# Mutating an antibody Fv against ribosomal protein uS10

The binder covers a surface where a helix lies beside β-strands, with a loop running between them. Hydrophobic side chains line this patch, and charged residues border it. It belongs to the small ribosomal subunit protein uS10 from candidate-phyla bacteria.

Target sequence: MTSKKLDYKIKLKSYDHALLDQASKEIVKVAKKSGANVSGPVPLPTRKTIYTVNRASNVDKKSREQFEIRIHKRMILVSKSTQQTMEALTRLDIAAGVEIEIKTYDN

Starting Fv: VH: EVKLQQSGAELARPGTSVKLSCKASGYTFTNYEMQWIKQRPGQGLEWIGAVVPIFDLTRFSQKFKGKATLTADKSSSTAYMQLSSLSSEDSAVYFCARGLGPIITKHRDTMGYWGQGTSVTVSA VL: DIVMTQSQKFMSTSIGDRVSITCKASQNIKNYLAWYQQKPGQSPKLLIYSATTRNTGVPDRFIGSESGTDFTLTISNMQSEDLADYFCQQGRSTSLAFGAGTKLELK

Folding the sequences together gives this model.
Amino acid sequence: MTSKKLDYKIKLKSYDHALLDQASKEIVKVAKKSGANVSGPVPLPTRKTIYTVNRASNVDKKSREQFEIRIHKRMILVSKSTQQTMEALTRLDIAAGVEIEIKTYDN
Amino acid sequence: EVKLQQSGAELARPGTSVKLSCKASGYTFTNYEMQWIKQRPGQGLEWIGAVVPIFDLTRFSQKFKGKATLTADKSSSTAYMQLSSLSSEDSAVYFCARGLGPIITKHRDTMGYWGQGTSVTVSA
Amino acid sequence: DIVMTQSQKFMSTSIGDRVSITCKASQNIKNYLAWYQQKPGQSPKLLIYSATTRNTGVPDRFIGSESGTDFTLTISNMQSEDLADYFCQQGRSTSLAFGAGTKLELK
């Protein structure tokens, strides 16, 4: 079987930036150890959703509460990766709160 | 909701080919491996191989190299398996299955979601 | 290639019994072991992954355990809907493998 070199981006998302940073660190470590070139992790813009609620018992219309939900994102660029690199990454036990998406460089 | 919809039953003559499809919905098709599994009547499960759609990478059981060809169409979120040089040994139900987790995770090779199966009957 | 051995082809049992189905790997697969249930005319259904973790919606009576290369699926209070074929599957190597299956039957 011939090995092909693969270039891709790994996008990580989580509500918990500590889980996100830990997962990013482990991915970079494993990819580098397997011989791939790695750039990042690079922070991406945080997605915020702001919720505004009115207090039902309050007659002052300007008395409002806001809260927000943040989605933290990181991007890892991997080049010269092989199928062996991808197999090594499957041995990581990445926390359930971290969402992973893989894209080609054209994205 | 993750759904895998497989193509309908096939009746084929020995020596011909058949192409089975597995249309995926409810998730990002390119991030997960699609697995293919054979089950002959009254028999157990045999792993055929898998395709990684984002890179068109395939892996095969040694038994099925040269028998099965796996492809994926990213634009239609559909995986395909072609079986060549059909014989009575190829009469079986064939399943597609998606990994429980994405392709760079521990669970990529755990078959979390299964299609309904496609029956292939090879008769003279 | 890793061979998965389910030495029990058939097991006779009664409603309410405790049933244990065994599976042995030919080499160390850590916890990369899954259990599947298949009823006649149906697709297999994931019960247990990572050797001991129940999949979503799987009743508590299904218990996975491991000791070295020996893996066990235990049903602690057998129900009529549990009559099925059970397969183990290793996901450690690039060439995946199933056990031959164990069929649960009523006495």

All structures here are computed, and the effect of each mutation is inferred from prediction rather than measured. Binder residues carry H: (heavy chain) or L: (light chain) and are numbered sequentially along each chain; target residues have no prefix. Each step mutates the template, the best design so far, and is compared with it.

## Step 1: H:Ile103Ala/H:Arg108Tyr

H:Ile103Ala/H:Arg108Tyr scores far below the template. In the starting complex, these CDR-H3 residues rest against strand residue Ile102 and helix residue Thr90, respectively. The variant has no reliable pose, so neither the smaller side chain nor the lost charge can be singled out.

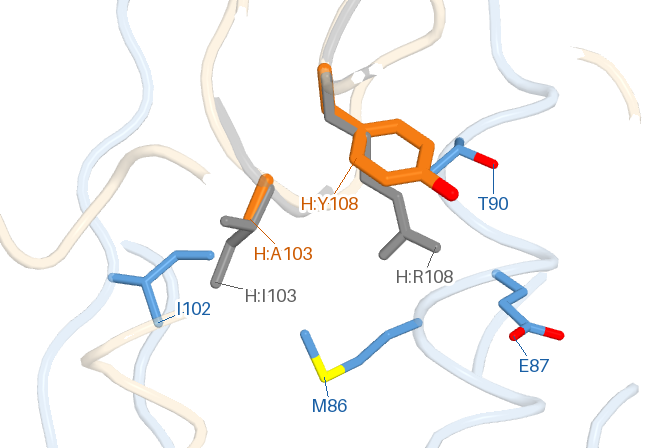
H:Ile103Ala/H:Arg108Tyr overlaid on the template pose near Thr90 and Ile102, with old side chains gray, new ones orange and target residues blue. Throughout, dashed lines are the polar contacts of just the one model drawn; the text follows the consensus of the predictions, so the two can differ.

## Step 2: H:Phe55Asn/L:Tyr32Phe

Predicted affinity decreases sharply with H:Phe55Asn/L:Tyr32Phe. H:Phe55 in CDR-H2 lies against Leu6, Tyr8 and Met86, whereas L:Tyr32 in CDR-L1 only grazes Thr90 and Arg91. A small amide seems a poor substitute for a ring on this hydrophobic surface, but the variant's pose is too uncertain to confirm that.

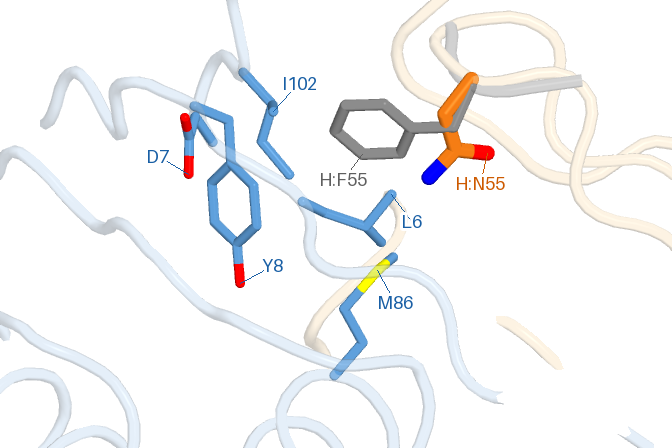
H:Phe55Asn overlaid on the template pose beside Leu6, Tyr8 and Met86.

## Step 3: H:Ile103Lys/L:Tyr32Phe

H:Ile103Lys/L:Tyr32Phe is predicted to diminish binding greatly, again leaving no dependable pose. Lysine puts a charge where isoleucine meets the nonpolar Ile102, which may be costly. However, the loss of the L:Tyr32 hydroxyl, shared with step 2, could also contribute.

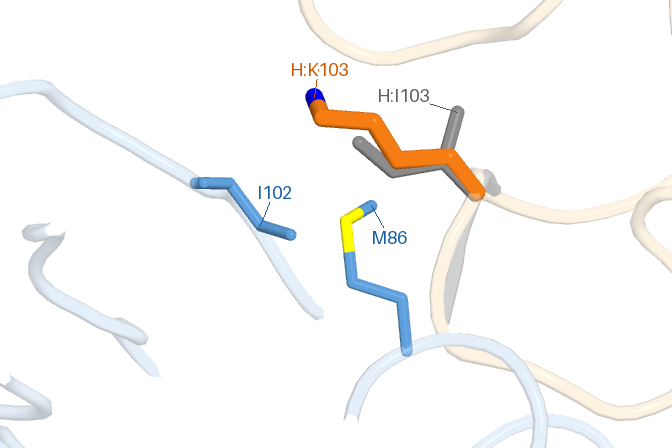
H:Ile103Lys near Met86 and Ile102.

## Step 4: H:Asn31Phe/H:Arg108Lys

H:Asn31Phe/H:Arg108Lys also scores well below the template. H:Asn31 in CDR-H1 hydrogen-bonds to the Ile102 backbone, which a phenylalanine side chain cannot do. Lysine keeps the charge of H:Arg108 but lacks its flat guanidinium group. Without a credible pose, either change could be responsible.

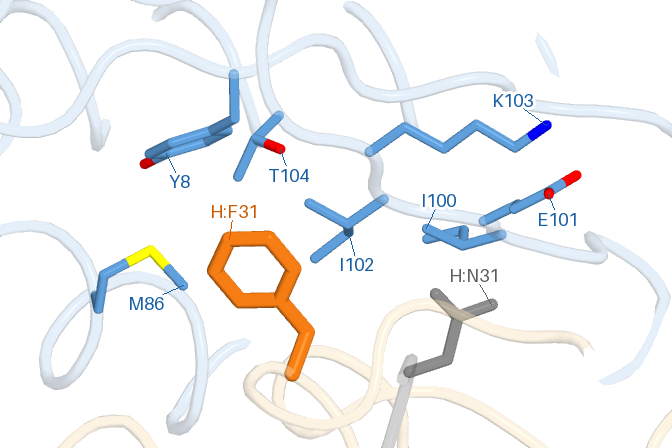
H:Asn31Phe beside the strand from Ile100 to Thr104.

## Step 5: H:Asn31His

On its own, H:Asn31His decreases predicted affinity. Histidine preserves the hydrogen bond to the Ile102 backbone and adds packing against that residue, so the contacts do not explain the decline.

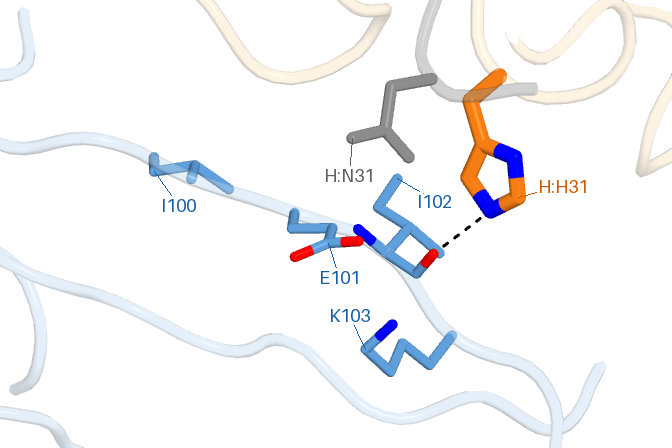
H:Asn31His next to Glu101 and Ile102.

## Step 6: H:Met111Phe/L:Arg92Tyr

H:Met111Phe/L:Arg92Tyr is predicted to boost binding and becomes the template. L:Arg92 in CDR-L3 sits near Arg91, and tyrosine probably relieves this repulsion while forming no stable contact itself. H:111 in CDR-H3 has no lasting target contact either way, though an indirect effect is possible. Elsewhere, H:Phe55 gains Leu89 and Ile102, while H:Ile104 loses Ile102.

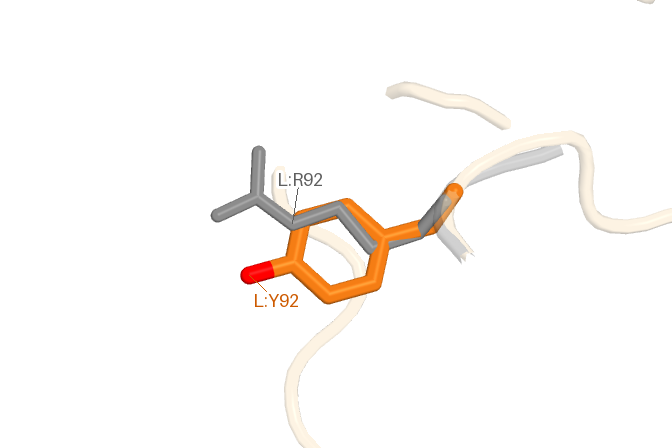
L:Arg92Tyr, with the old binder overlaid on the new pose and no target residue near enough to draw.

## Step 7: H:Leu57Asn

H:Leu57Asn scores below the new template. This CDR-H2 leucine lies along the helix at Gln83, Met86 and Glu87, whereas asparagine merely brushes Gln83. The pose shifts, and H:Phe55 loses Leu89, Thr90 and Ile102. Nonpolar packing here seems to help seat the loop.

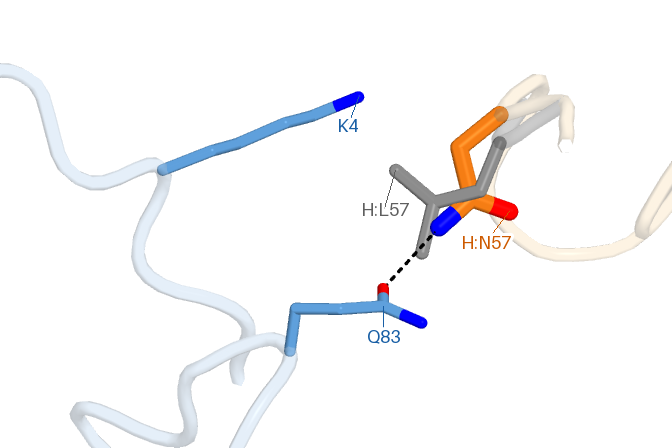
H:Leu57Asn near Lys4 and Gln83, with the old binder overlaid on the new pose.

## Step 8: H:Ile104Met

Predicted affinity increases with H:Ile104Met, which is carried forward. In the template, this CDR-H3 isoleucine contacts Ile94 and Ile100. Methionine reaches Leu89, Ile100 and Ile102, keeps the backbone hydrogen bond with Ile94 and adds one with Thr90. H:Thr105 also gains a backbone bond with Leu92, although H:Lys106 loses its bond with Ile94. The longer, unbranched side chain probably fits better between helix and strand.

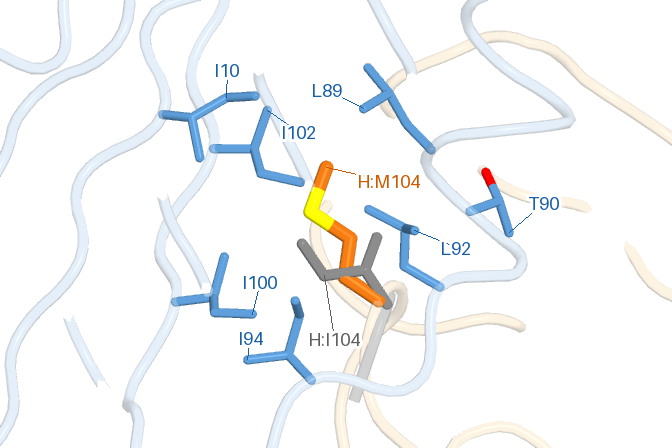
H:Ile104Met among Leu89, Thr90, Ile94, Ile100 and Ile102.

## Step 9: H:Asn31Tyr

H:Asn31Tyr leaves predicted affinity essentially unchanged and is not kept. Asparagine now only skims the strand, while tyrosine packs against Glu101 and Ile102 and hydrogen-bonds to the Ile102 backbone. Contacts lost by H:Ile54 and H:Phe55 may offset these gains. Evidently the position can accommodate a ring.

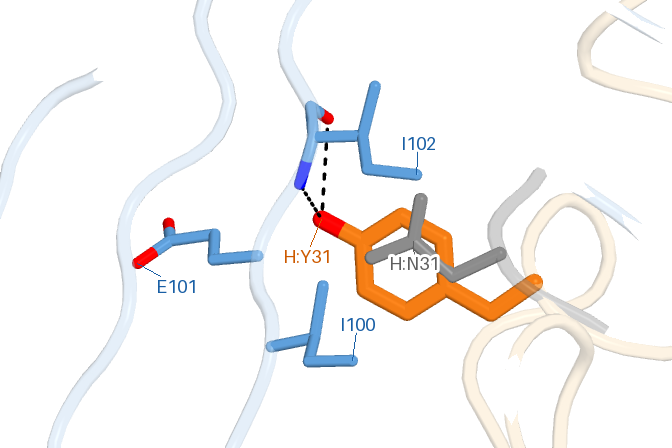
H:Asn31Tyr alongside Ile100, Glu101 and Ile102.

## Step 10: H:Phe55Glu/L:Gly91Asp

H:Phe55Glu/L:Gly91Asp is predicted to diminish binding. Glutamate retains Tyr8 and Met86 and hydrogen-bonds to Tyr8, but loses Leu89. In CDR-L3, glycine lightly touches Arg91, yet aspartate forms no salt bridge there. CDR-H3 also loses several hydrogen bonds. As in step 2, a polar residue may suit H:55 poorly, though neither step isolates it.

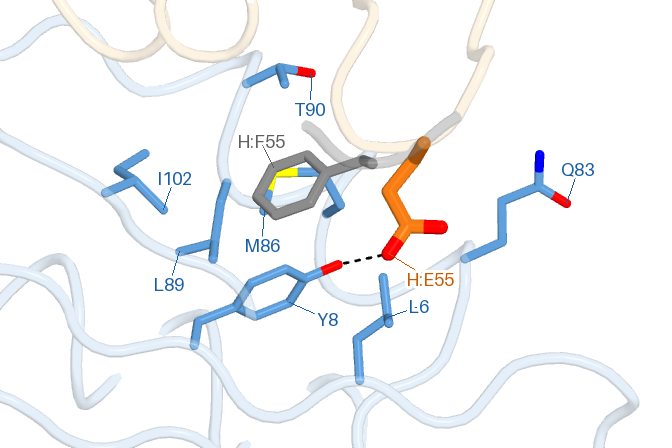
H:Phe55Glu near Tyr8, Met86 and Leu89.

## Step 11: H:Arg59Gln/H:Arg108Gly

With H:Arg59Gln/H:Arg108Gly, predicted affinity decreases. Glutamine removes a CDR-H2 positive charge near Arg91, which should help. However, H:Arg108 in this template hydrogen-bonds to the backbone of Thr90, Arg91 and Leu92 and forms a salt bridge with Asp93. Glycine loses all of these, the likelier cause.

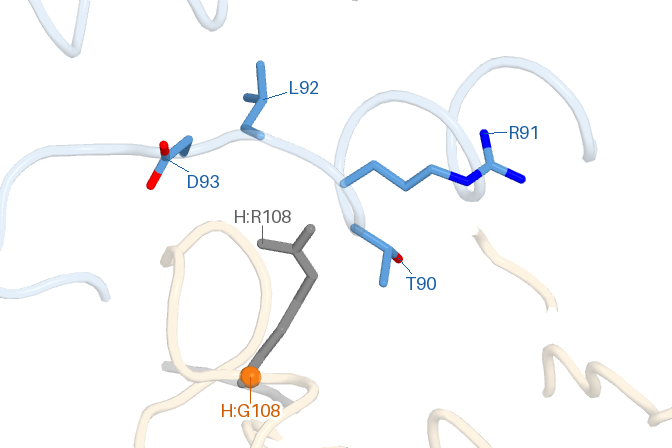
H:Arg108Gly beside Thr90, Arg91, Leu92 and Asp93.

## Step 12: H:Thr28Asp/L:Thr94Arg

H:Thr28Asp/L:Thr94Arg scores above the template and replaces it. The mutated residues offer no clear explanation: H:28 in CDR-H1 goes from no stable contact to a like charge near Glu101, and L:94 in CDR-L3 trades packing against Arg91 for a glancing contact with Thr90. The benefit may be indirect, since H:Met104 gains Leu92, H:Phe55 gains Thr90, and H:Arg59 no longer lies close to Arg91.

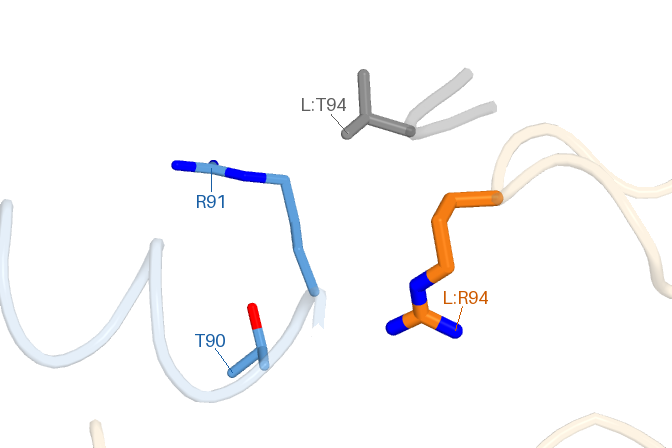
L:Thr94Arg near Thr90 and Arg91.

## Step 13: H:Leu57Ile/H:Ile103Val

H:Leu57Ile/H:Ile103Val scores about level with the template, which is retained. H:Ile57 keeps Met86 and Glu87 but loses Gln83, and H:Val103 contacts Thr90 in place of Ile102. Both positions appear to tolerate a similar branched aliphatic residue.

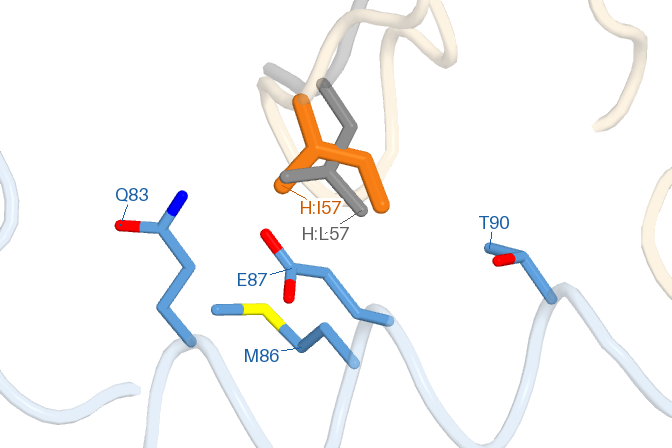
H:Leu57Ile along Gln83, Met86, Glu87 and Thr90.

## Step 14: H:Lys106Val/H:Arg108Leu

H:Lys106Val/H:Arg108Leu decreases predicted affinity. In CDR-H3, valine keeps the backbone bond that H:Lys106 makes with Ile94 and adds contact with Asp93. Leucine rests against Arg91 but cannot replace the arginine's hydrogen bonds to the Thr90 and Leu92 backbone. That loss plausibly dominates, although two positive charges disappear together.

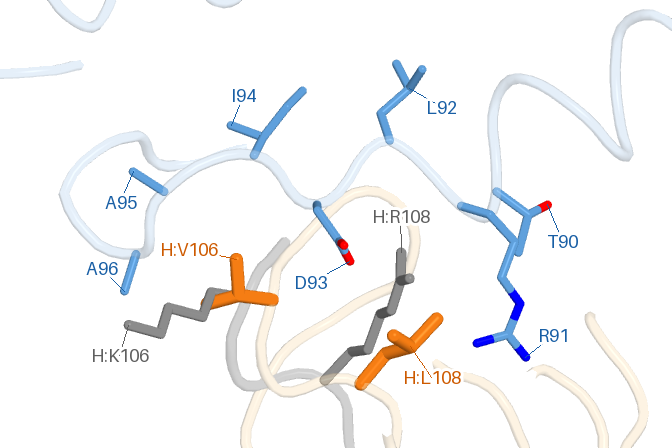
H:Lys106Val/H:Arg108Leu beside the stretch from Thr90 to Ala96.

## Step 15: H:Ile54Glu/H:Leu57Tyr

H:Ile54Glu/H:Leu57Tyr scores far below the template. H:Ile54 in CDR-H2 packs against Tyr8 and Ile102, whereas glutamate meets Lys103 and Thr104, hydrogen-bonding to the latter. H:Tyr57 keeps Met86 and Glu87 and exchanges Gln83 for Thr90, while H:Phe55 loses Leu89 and Thr90. The new polar bonds apparently do not repay the lost hydrophobic packing.

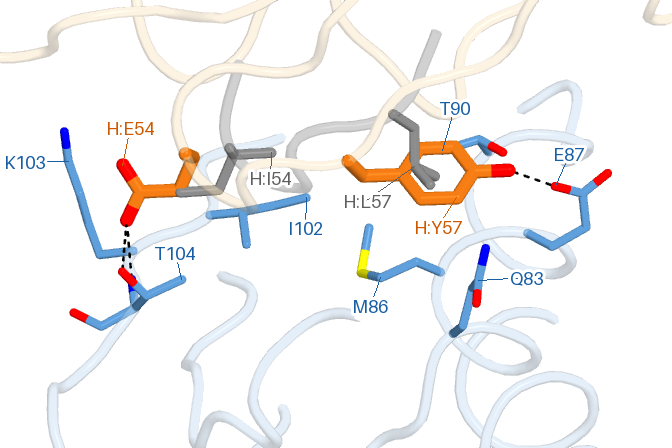
H:Ile54Glu/H:Leu57Tyr near Met86, Glu87, Thr90, Lys103 and Thr104.

## The resulting design

The best design is that of step 12, carrying H:Thr28Asp/H:Ile104Met/H:Met111Phe/L:Arg92Tyr/L:Thr94Arg. It scores far above the starting Fv, and its interface is predicted with confidence.

Final Fv: VH: EVKLQQSGAELARPGTSVKLSCKASGYDFTNYEMQWIKQRPGQGLEWIGAVVPIFDLTRFSQKFKGKATLTADKSSSTAYMQLSSLSSEDSAVYFCARGLGPIMTKHRDTFGYWGQGTSVTVSA VL: DIVMTQSQKFMSTSIGDRVSITCKASQNIKNYLAWYQQKPGQSPKLLIYSATTRNTGVPDRFIGSESGTDFTLTISNMQSEDLADYFCQQGYSRSLAFGAGTKLELK

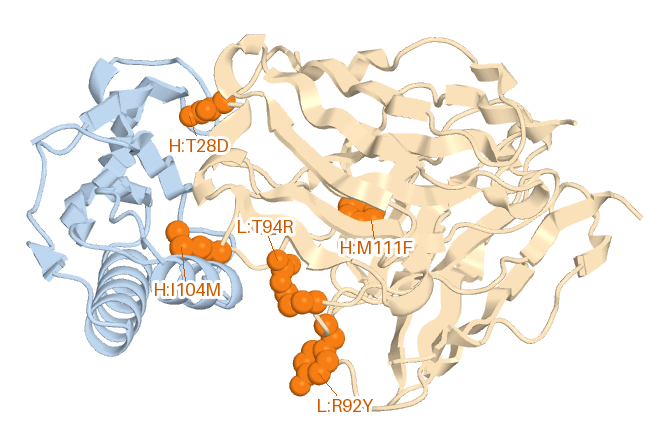
The final complex, with the target pale blue, the binder pale orange and side chains that differ from the start as orange spheres.

## What uS10 wants from a binder

The predictions favor hydrophobic coverage of the helix and strands. H:Met104, the only improvement traced to a single mutation, reaches Leu89, Leu92, Ile100 and Ile102. Beside it, H:Ile54 and the aromatic H:Phe55 share Tyr8 and Ile102, with the ring extending to Met86, Leu89 and Thr90. Branched aliphatic residues suit H:57 and H:103.

Polar contacts frame this core. H:Asn31 bonds to the Ile102 backbone, H:Met104 and H:Lys106 to the Ile94 backbone, and L:Tyr32 to Asp93. Arginine appears preferred at H:108, where it bonds to the backbone at the end of the helix. Every variant replacing it scores below its template, though each carries a second mutation.

The predictions argue against polar or charged residues at H:54, H:55, H:57 and H:103, histidine at H:31, and probably a positive charge at L:92 near Arg91. Above all, they disfavor giving up hydrophobic packing in CDR-H2, even for new hydrogen bonds.